# Fitting an antibody to a frataxin-like surface

How do you cover a greasy patch when it is threaded with charged and polar groups? That is the problem posed by this site on a frataxin-like domain protein from Neoehrlichia. Phenylalanine, tryptophan and isoleucine sit among acids, bases and serines, so a binder has to bury the hydrophobic side chains without stranding their neighbors.

Here is the target: MVKSLSISQFQNLACESLNSLLFLIENADYNNVLECDSYEGLIKIASEKNEYVISKHDFSMQIWVSSPLSGSVRFSYDSDLKIWCNEAGCNLVEFIKKEMHLLFNIVI

And here is our starting antibody Fv: VH: EVQLVQSGAEVKKPGSSVKVSCKASGYDITDSLMHWVRQAPGQSLEWIGYIQPDNGKTDYNQKFKNRATLTVDNPTNTAYMELSSLRSEDTAFYYCVNAQNGNSYWGQGTLVTVSS VL: DIQLTQSPSTLSASVGDRVTITCRASESTILRALIDYTWFQQKPGKAPKLLMYAADELQSGVPSRFSGSGSGTEFTLTISSLQPDDFATYYCQQLLGNRSSFGQGTKVEVK

Structure prediction before any mutation:
Amino acid sequence: MVKSLSISQFQNLACESLNSLLFLIENADYNNVLECDSYEGLIKIASEKNEYVISKHDFSMQIWVSSPLSGSVRFSYDSDLKIWCNEAGCNLVEFIKKEMHLLFNIVI
Amino acid sequence: EVQLVQSGAEVKKPGSSVKVSCKASGYDITDSLMHWVRQAPGQSLEWIGYIQPDNGKTDYNQKFKNRATLTVDNPTNTAYMELSSLRSEDTAFYYCVNAQNGNSYWGQGTLVTVSS
Amino acid sequence: DIQLTQSPSTLSASVGDRVTITCRASESTILRALIDYTWFQQKPGKAPKLLMYAADELQSGVPSRFSGSGSGTEFTLTISSLQPDDFATYYCQQLLGNRSSFGQGTKVEVK
Repeated sequence: MVKSLSISQFQNLACESLNSLLFLIENADYNNVLECDSYEGLIKIASEKNEYVISKHDFSMQIWVSSPLSGSVRFSYDSDLKIWCNEAGCNLVEFIKKEMHLLFNIVI
Repeated sequence: EVQLVQSGAEVKKPGSSVKVSCKASGYDITDSLMHWVRQAPGQSLEWIGYIQPDNGKTDYNQKFKNRATLTVDNPTNTAYMELSSLRSEDTAFYYCVNAQNGNSYWGQGTLVTVSS
Repeated sequence: DIQLTQSPSTLSASVGDRVTITCRASESTILRALIDYTWFQQKPGKAPKLLMYAADELQSGVPSRFSGSGSGTEFTLTISSLQPDDFATYYCQQLLGNRSSFGQGTKVEVK
């Protein structure tokens, strides 16, 4: 059995991943159509009609996404691949890239 | 296997303090959060607070913030909950709870009775 | 802090009945989609046992007759066909960040 992340390892990875994701979104938003807010372990991304909330969830050691397109989507860290994956096998970054493109015509 | 073994029952007078221990086995307490929950006989569960043992971070239910103290002794793999200025309404079972990876592991409970 | 109200407080049922317990959160916040809703079962003299978390995730070893659903401020626990082992008190819990609170409990009794 692969040893689980410690709570501290999870918190660091999750916060790093959220900060990196926010940076990618903000840099790709050339038309300034999004309003982004950041807190420890949580980011909010909003437009006039749509809002994303993306947060770490310490109990399950997951990243939780509230999406206006997909609803609640949850990602676990794969230590071998070093990526956040959901149950469908989709990577967090690719999931967000697809939805930013679909909703906002933002290309990351 | 994860196990949490708590100290034995205590009988206390009003105004005194109690310190309940929770010794973990089967895992290192620095890997996860430790919560404390109490339940008065015949009543609902009440969250007291949590501690993150690897960095000492705590957060408390506001009701207990000035009376409860959560600590750890990492070398002995043991968590502690201290409650001061005891009153009769503090009579309850006190539980330590390890929460990790979608699982919840409970100690056996410690009955603290506060009576004059 | 978020307050949880369970209904009913007491429920009389027979073996084979479909049982539904509801938990309603007081908080109507933008963060409500991130609230982790859990259910515990407790029998007399024992510590609570986790049944479900994340509103609809069944804990390992819990029978499939238990299910959960809900979103926003209301979520439910359903027992599709009550068994003798299911007579117990049930508590909902919410977790937001690492802060928590519990509902007042629902006792499921023999009719």

Every structure and every change in binding we discuss is a model's prediction, and none is a measurement. Residues are numbered sequentially along each chain, without an antibody numbering scheme.

At the outset, heavy-chain CDR-H1 and CDR-H2 meet target I7, while CDR-H3 and light-chain Y53 and L95 gather around target F59. Light-chain CDR-L1 and CDR-L2 lie against the strands bearing target V53, H57 and W64. Each design is made from the current lead and compared with it.

## 1. Heavy-chain S32Q + light-chain D36N

We annotate this pair as affinity-reducing in the prediction. In CDR-H1, heavy-chain S32 only grazes target I7, and the longer glutamine finds no firm contact either. In CDR-L1, swapping the acid at light-chain 36 for an amide keeps the packing on target W64 but loses the hydrogen bond to H57. Light-chain L95 also leaves target F59. Either mutation could be responsible.

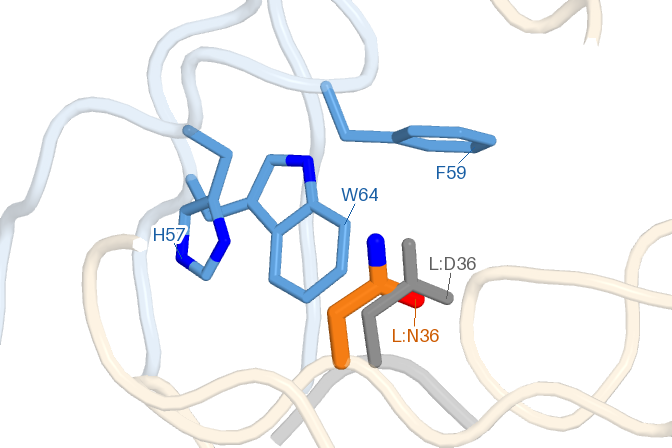
Light-chain D36N beside target H57, F59 and W64, with the old side chain gray, the new one orange and target residues blue. These views use one predicted model apiece and draw its polar contacts as dashes; the text counts only contacts that most of the models share.

## 2. Heavy-chain D31T + N103Y

If we build in these mutations, the target is expected to find a looser partner. Heavy-chain D31 packs on target S6 and makes a backbone hydrogen bond with I7, whereas threonine merely brushes that segment and the bond passes to heavy-chain T30. The new tyrosine in CDR-H3 finds no lasting contact, and neighboring G102 loses its backbone bond to target F59. Both loops appear to be disturbed.

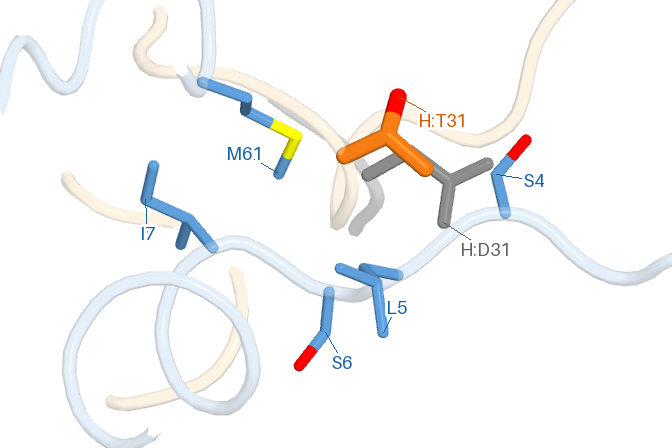
Heavy-chain D31T near target S4, L5, S6, I7 and M61, with the old binder laid onto the new pose.

## 3. Light-chain I30H

All told, this variant is predicted to bind about as well as the current lead. The isoleucine in CDR-L1 rests against target E51, while histidine makes no persistent contact. Light-chain L34 picks up target L42, but we see no net gain and keep the isoleucine.

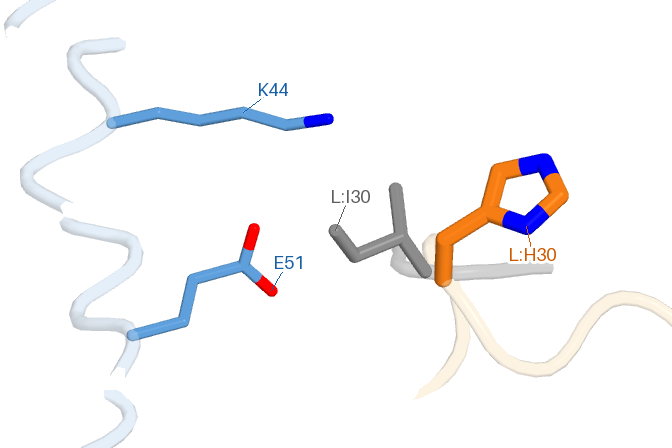
Light-chain I30H with target K44 and E51.

## 4. Light-chain I30L

We evaluate leucine at the same position, and the computed call is neutral. It also gives up target E51, and only skims K44. Two different replacements drop that contact at no evident cost, so it probably contributes little.

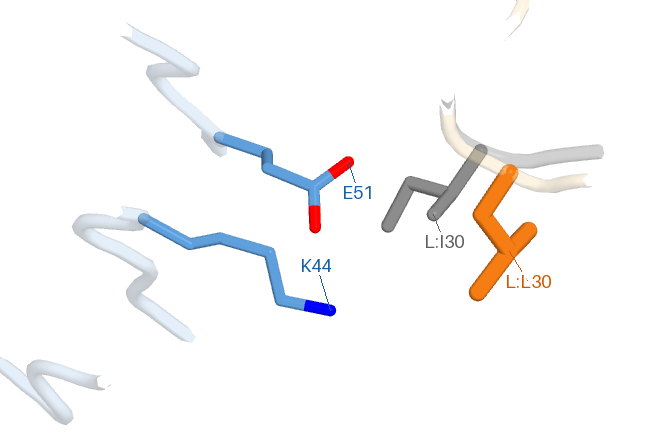
Light-chain I30L with target K44 and E51.

## 5. Light-chain L31D

The predicted annotation here is affinity-enhancing. In CDR-L1, leucine hardly reaches target L42 and V53. Aspartate packs on V53, though it also sits near the like charge of target E51. Elsewhere, light-chain D56 gains a salt bridge with target R74, and light-chain D36 loses its bond to H57.

These mixed changes do not clearly explain the gain, although an aspartate may be more comfortable than a poorly buried leucine at a polar edge. This design becomes the current lead.

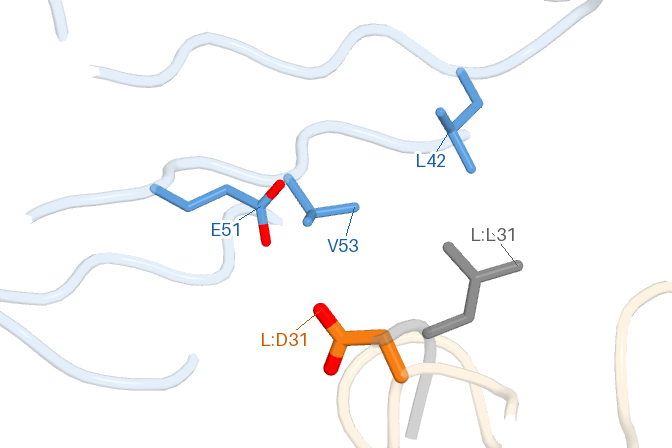
Light-chain L31D with target L42, E51 and V53.

## 6. Heavy-chain Q100L + N101Q

Put these into CDR-H3, and the model gives the target a looser partner. Heavy-chain Q100 lightly touches target F59, and leucine makes no stable contact at all. At heavy-chain 101, glutamine still packs on target M61 and hydrogen-bonds to S4, but the backbone bond to F59 disappears. That bond may matter more than what the longer side chain can reach.

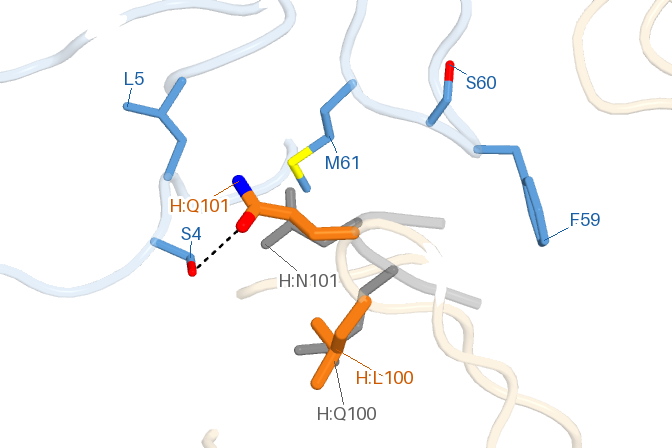
Heavy-chain Q100L + N101Q with target S4, L5, F59, S60 and M61.

## 7. Light-chain A33S + L34I

Taken together, these leave predicted binding essentially unchanged. Serine at light-chain 33, like alanine, only brushes the target around W64 and S66. Isoleucine at light-chain 34 covers target L42 as leucine does. This stretch of CDR-L1 seems to tolerate conservative changes, and the current lead stays.

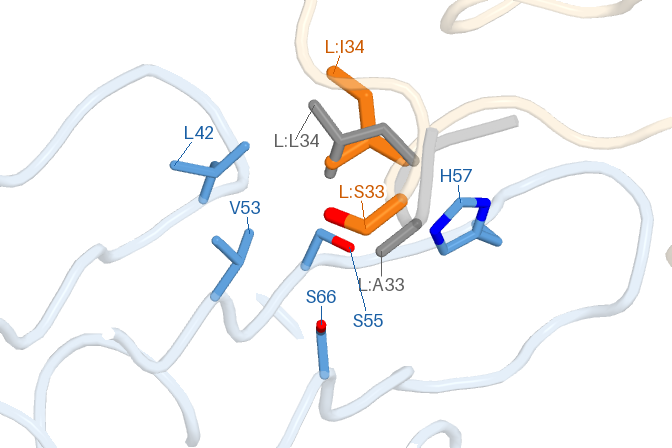
Light-chain A33S + L34I with target L42, V53, S55, H57 and S66.

## 8. Heavy-chain A99H + Q100Y + N101G

For this CDR-H3 triple, the computed call is favorable. Histidine packs on target F59, as alanine does. Glycine gives up the packing on target M61 but preserves the backbone bond to F59.

Now look at heavy-chain 100. Where glutamine scarcely makes contact, tyrosine packs on target S6, I7, D58 and M61 and hydrogen-bonds to the backbone of L5 and S6. A ring with a hydroxyl is well suited to such a mixed surface, and the adjacent glycine may give it room. We cannot divide the credit, and all three mutations enter the current lead.

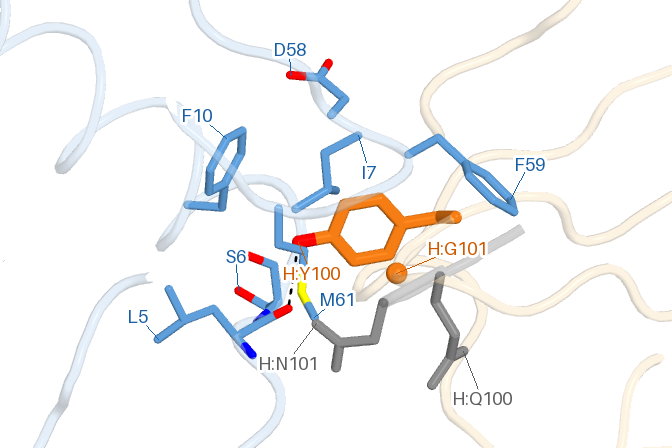
Heavy-chain Q100Y + N101G with target L5, S6, I7, F10, D58, F59 and M61.

## 9. Heavy-chain D31W + light-chain D31M + A54Y

This combination is annotated as strongly affinity-reducing in the model. The heavy-chain tryptophan keeps the backbone bond to target I7 but trades S6 for M1. The light-chain methionine abandons target V53 and a hydrogen bond to S66, settling on Y39. In CDR-L2, tyrosine packs on target S60, W64 and R74 and bonds to S60, but loses alanine's backbone bond to R74.

Meanwhile, heavy-chain Y100 lets go of target S6 and I7. The added bulk plausibly displaces contacts that already fit.

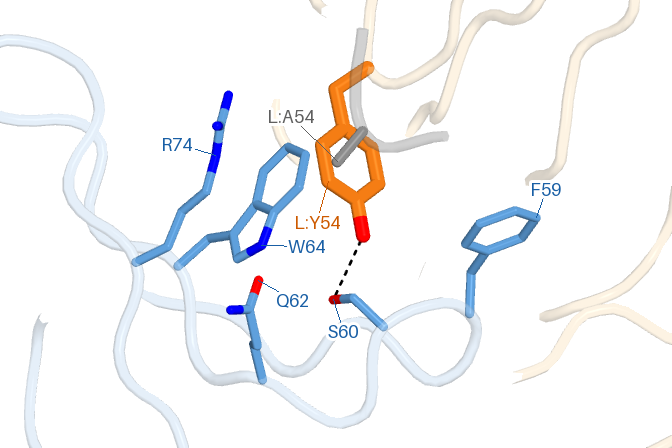
Light-chain A54Y with target F59, S60, Q62, W64 and R74.

## 10. Light-chain D36T

With threonine here, the target is expected to find much the same partner. Light-chain 36 exchanges packing on target W64 for a hydrogen bond to H57. Nearby, light-chain D31 moves away from target E51 and forms a salt bridge with K44. That looks like better electrostatics, yet it brings no net benefit, and the current lead keeps its aspartate.

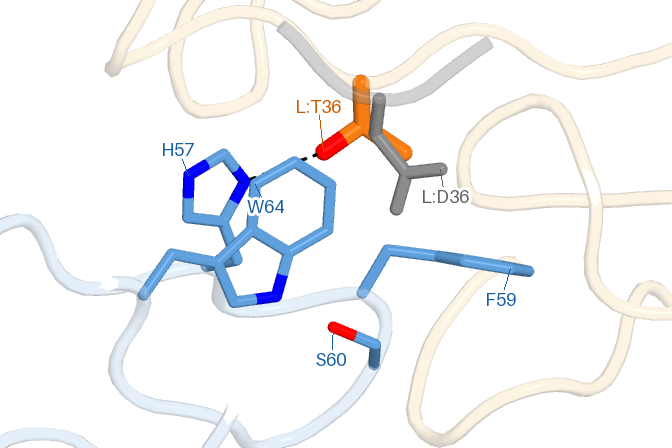
Light-chain D36T with target H57, F59, S60 and W64.

## 11. Heavy-chain G102S + light-chain L95Y

Overall, this variant is predicted to bind far more weakly. Heavy-chain G102 makes a backbone hydrogen bond with target F59, which serine fails to keep. In CDR-L3, tyrosine packs on F59 as leucine does, but heavy-chain Y100 again loses target S6 and I7. Both mutations add volume around the same phenylalanine, so crowding is a reasonable guess. CDR-H3 may also need glycine's backbone freedom.

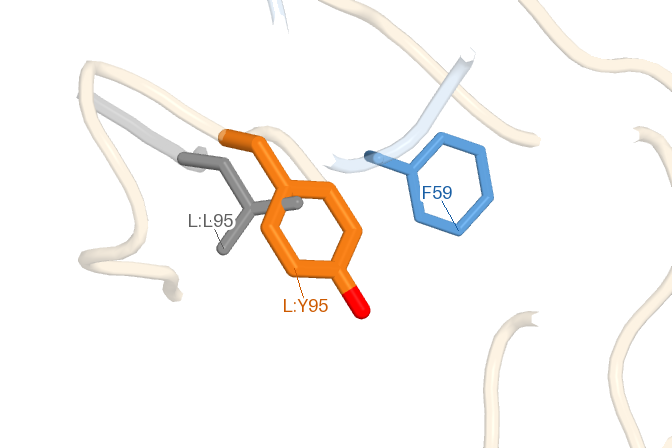
Light-chain L95Y with target F59.

## 12. Light-chain D36I + Q59A

The computed verdict on this pair is strongly unfavorable. In the current lead, light-chain D36 packs on target W64, and light-chain Q59 in CDR-L2 has no regular contact. After mutation, the model cannot place the antibody with confidence, so we have no reliable new contacts to explain the loss.

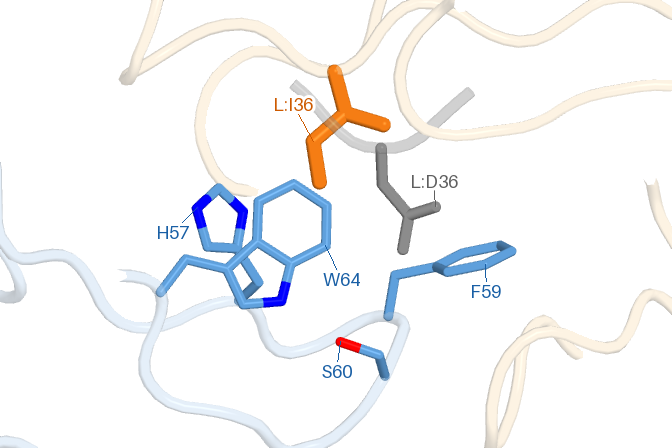
Light-chain D36I with target H57, F59, S60 and W64.

## 13. Heavy-chain D31I + H99L + light-chain D36L

We mark these three as affinity-reducing in the prediction. The heavy-chain isoleucine retains the contacts with target S6 and I7, and the heavy-chain leucine still packs on F59. The light-chain leucine even extends from target W64 to H57 and F59.

The contacts offer little explanation. Notice, though, that three polar side chains become hydrophobic, and more packing does not by itself improve the design.

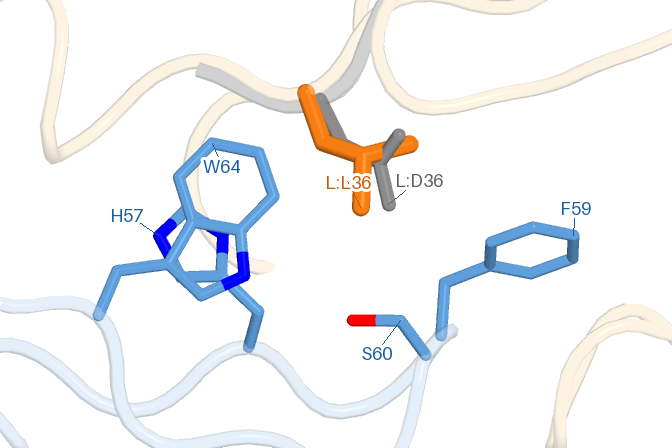
Light-chain D36L with target H57, F59, S60 and W64.

## 14. Heavy-chain Y100T + light-chain N98K

Introduce these two, and the target is predicted to meet a much looser partner. Threonine only grazes target F59 and M61, giving up tyrosine's packing and its bonds to the backbone of L5 and S6. In CDR-L3, light-chain N98 packs on and hydrogen-bonds to target D58. You might expect lysine to pair with that acid, but it just skims target E40. Heavy-chain Q52 also loses its bond to target Q11. Losing the tyrosine looks costly, though the mutations are confounded.

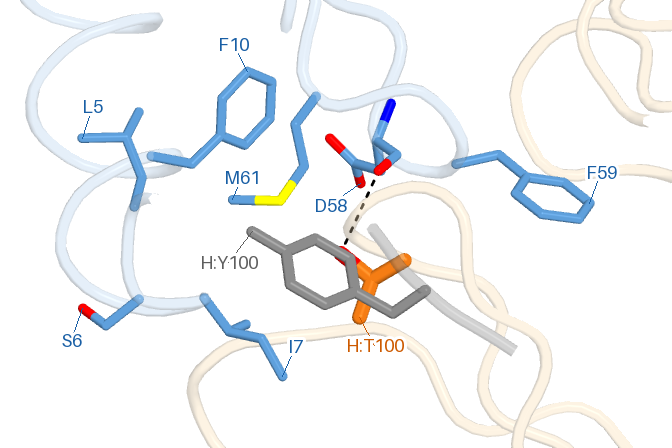
Heavy-chain Y100T with target L5, S6, I7, F10, D58, F59 and M61.

## 15. Light-chain N98L

On balance, modelled binding is no different. Leucine still packs on target D58 but cannot hydrogen-bond to it, so asparagine's bond appears dispensable. That points toward the missing tyrosine in design 14, although lysine could carry a penalty of its own. The current lead keeps asparagine.

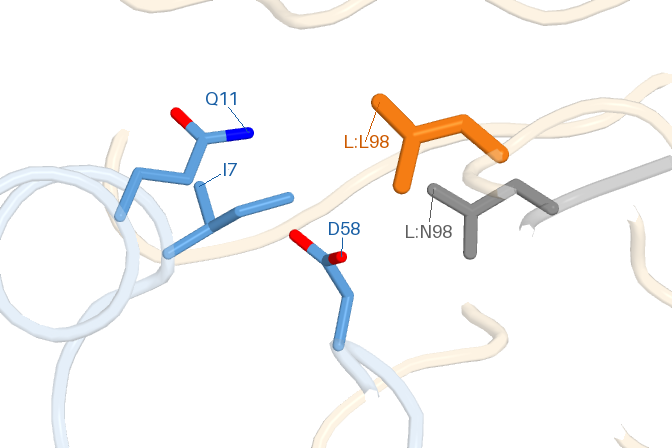
Light-chain N98L with target I7, Q11 and D58.

## 16. Light-chain D36T + A55I

Evaluated together, these receive a favorable prediction. Threonine packs on target W64 as aspartate does. In CDR-L2, light-chain A55 makes no sustained contact, whereas isoleucine reaches W64, laying a branched hydrocarbon against the indole.

The salt bridge from light-chain D31 to target K44 returns, but we also see it in design 10, where D36T alone is neutral. The gain therefore probably comes from A55I, at least alongside threonine. Both mutations join the current lead.

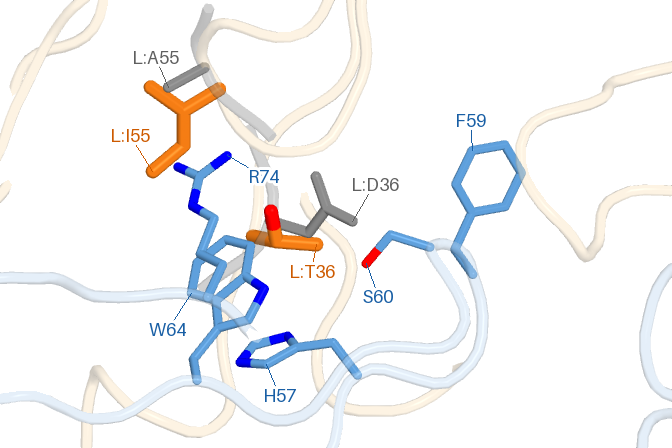
Light-chain D36T + A55I with target H57, F59, S60, W64 and R74.

## 17. Heavy-chain S32L

The model's annotation is sharply affinity-reducing. Serine makes only glancing contact with target I7, and with leucine there is no dependable pose to inspect. Recall that glutamine here also belongs to a weaker prediction. The small side chain may help shape CDR-H1, but the contacts cannot confirm that.

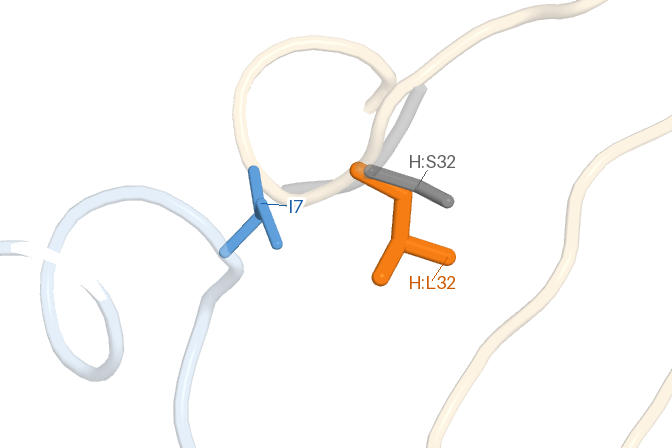
Heavy-chain S32L with target I7.

## 18. Heavy-chain S32G + light-chain I35S + L95A

If we shrink all three, the target is expected to find a far looser partner. The heavy-chain glycine still just brushes target I7, and light-chain 35 remains at the fringe of target H57 and W64. Light-chain A95, however, no longer reaches target F59, and light-chain L50 loses it too. The salt bridge to target K44 also goes. Uncovering F59 is a plausible cause, though the other two mutations could alter loop shape.

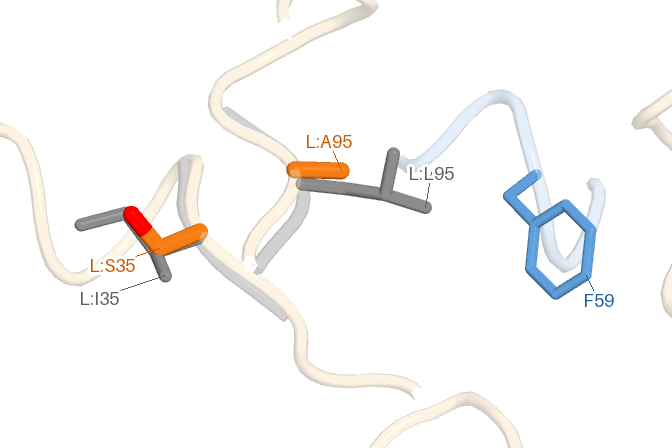
Light-chain I35S + L95A with target F59.

## What this target wants

The best design overall is design 16, which is predicted to bind far better than the starting antibody, with a confidently modelled interface. It carries heavy-chain A99H + Q100Y + N101G and light-chain L31D + D36T + A55I.

Its sequence is: VH: EVQLVQSGAEVKKPGSSVKVSCKASGYDITDSLMHWVRQAPGQSLEWIGYIQPDNGKTDYNQKFKNRATLTVDNPTNTAYMELSSLRSEDTAFYYCVNHYGGNSYWGQGTLVTVSS VL: DIQLTQSPSTLSASVGDRVTITCRASESTIDRALITYTWFQQKPGKAPKLLMYAIDELQSGVPSRFSGSGSGTEFTLTISSLQPDDFATYYCQQLLGNRSSFGQGTKVEVK

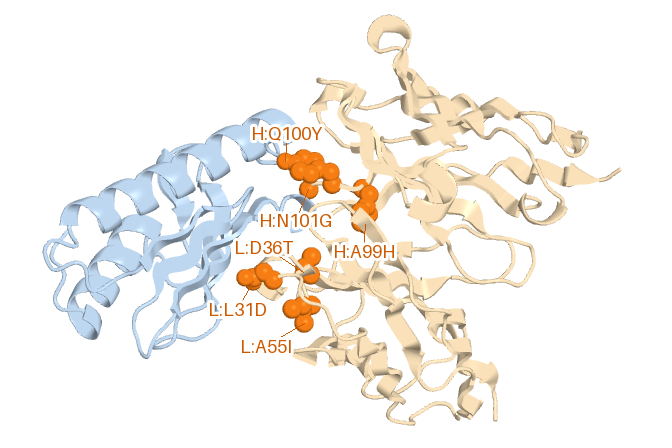
The final complex, with the target pale blue, the binder pale orange and side chains that differ from the start as orange spheres.

The predictions favor a close fit around target F59. Heavy-chain H99 and light-chain L50, Y53 and L95 pack against it, while heavy-chain glycines 101 and 102 hydrogen-bond to its backbone. Next door, they favor tyrosine at heavy-chain 100, combining packing on target I7 and M61 with bonds to the backbone of L5 and S6. Heavy-chain D31, L33 and Q52 complete the hold on I7.

Over target W64, they favor a branched hydrophobe at light-chain 55, beside a small A54 and a compact, polar residue at 36. At the rim, the best model pairs light-chain D31 with target K44, and light-chain D56 and E57 with target R74, although such salt bridges do not guarantee a gain. Light-chain 30, 33, 34 and 98 tolerate some variation.

The clearest thing to avoid is leucine at heavy-chain 32, where no replacement for serine appears in an improved design. From combined mutations, the predictions also caution against shrinking heavy-chain Y100, replacing heavy-chain G102, greatly resizing light-chain L95, or putting a large hydrophobe at light-chain 36.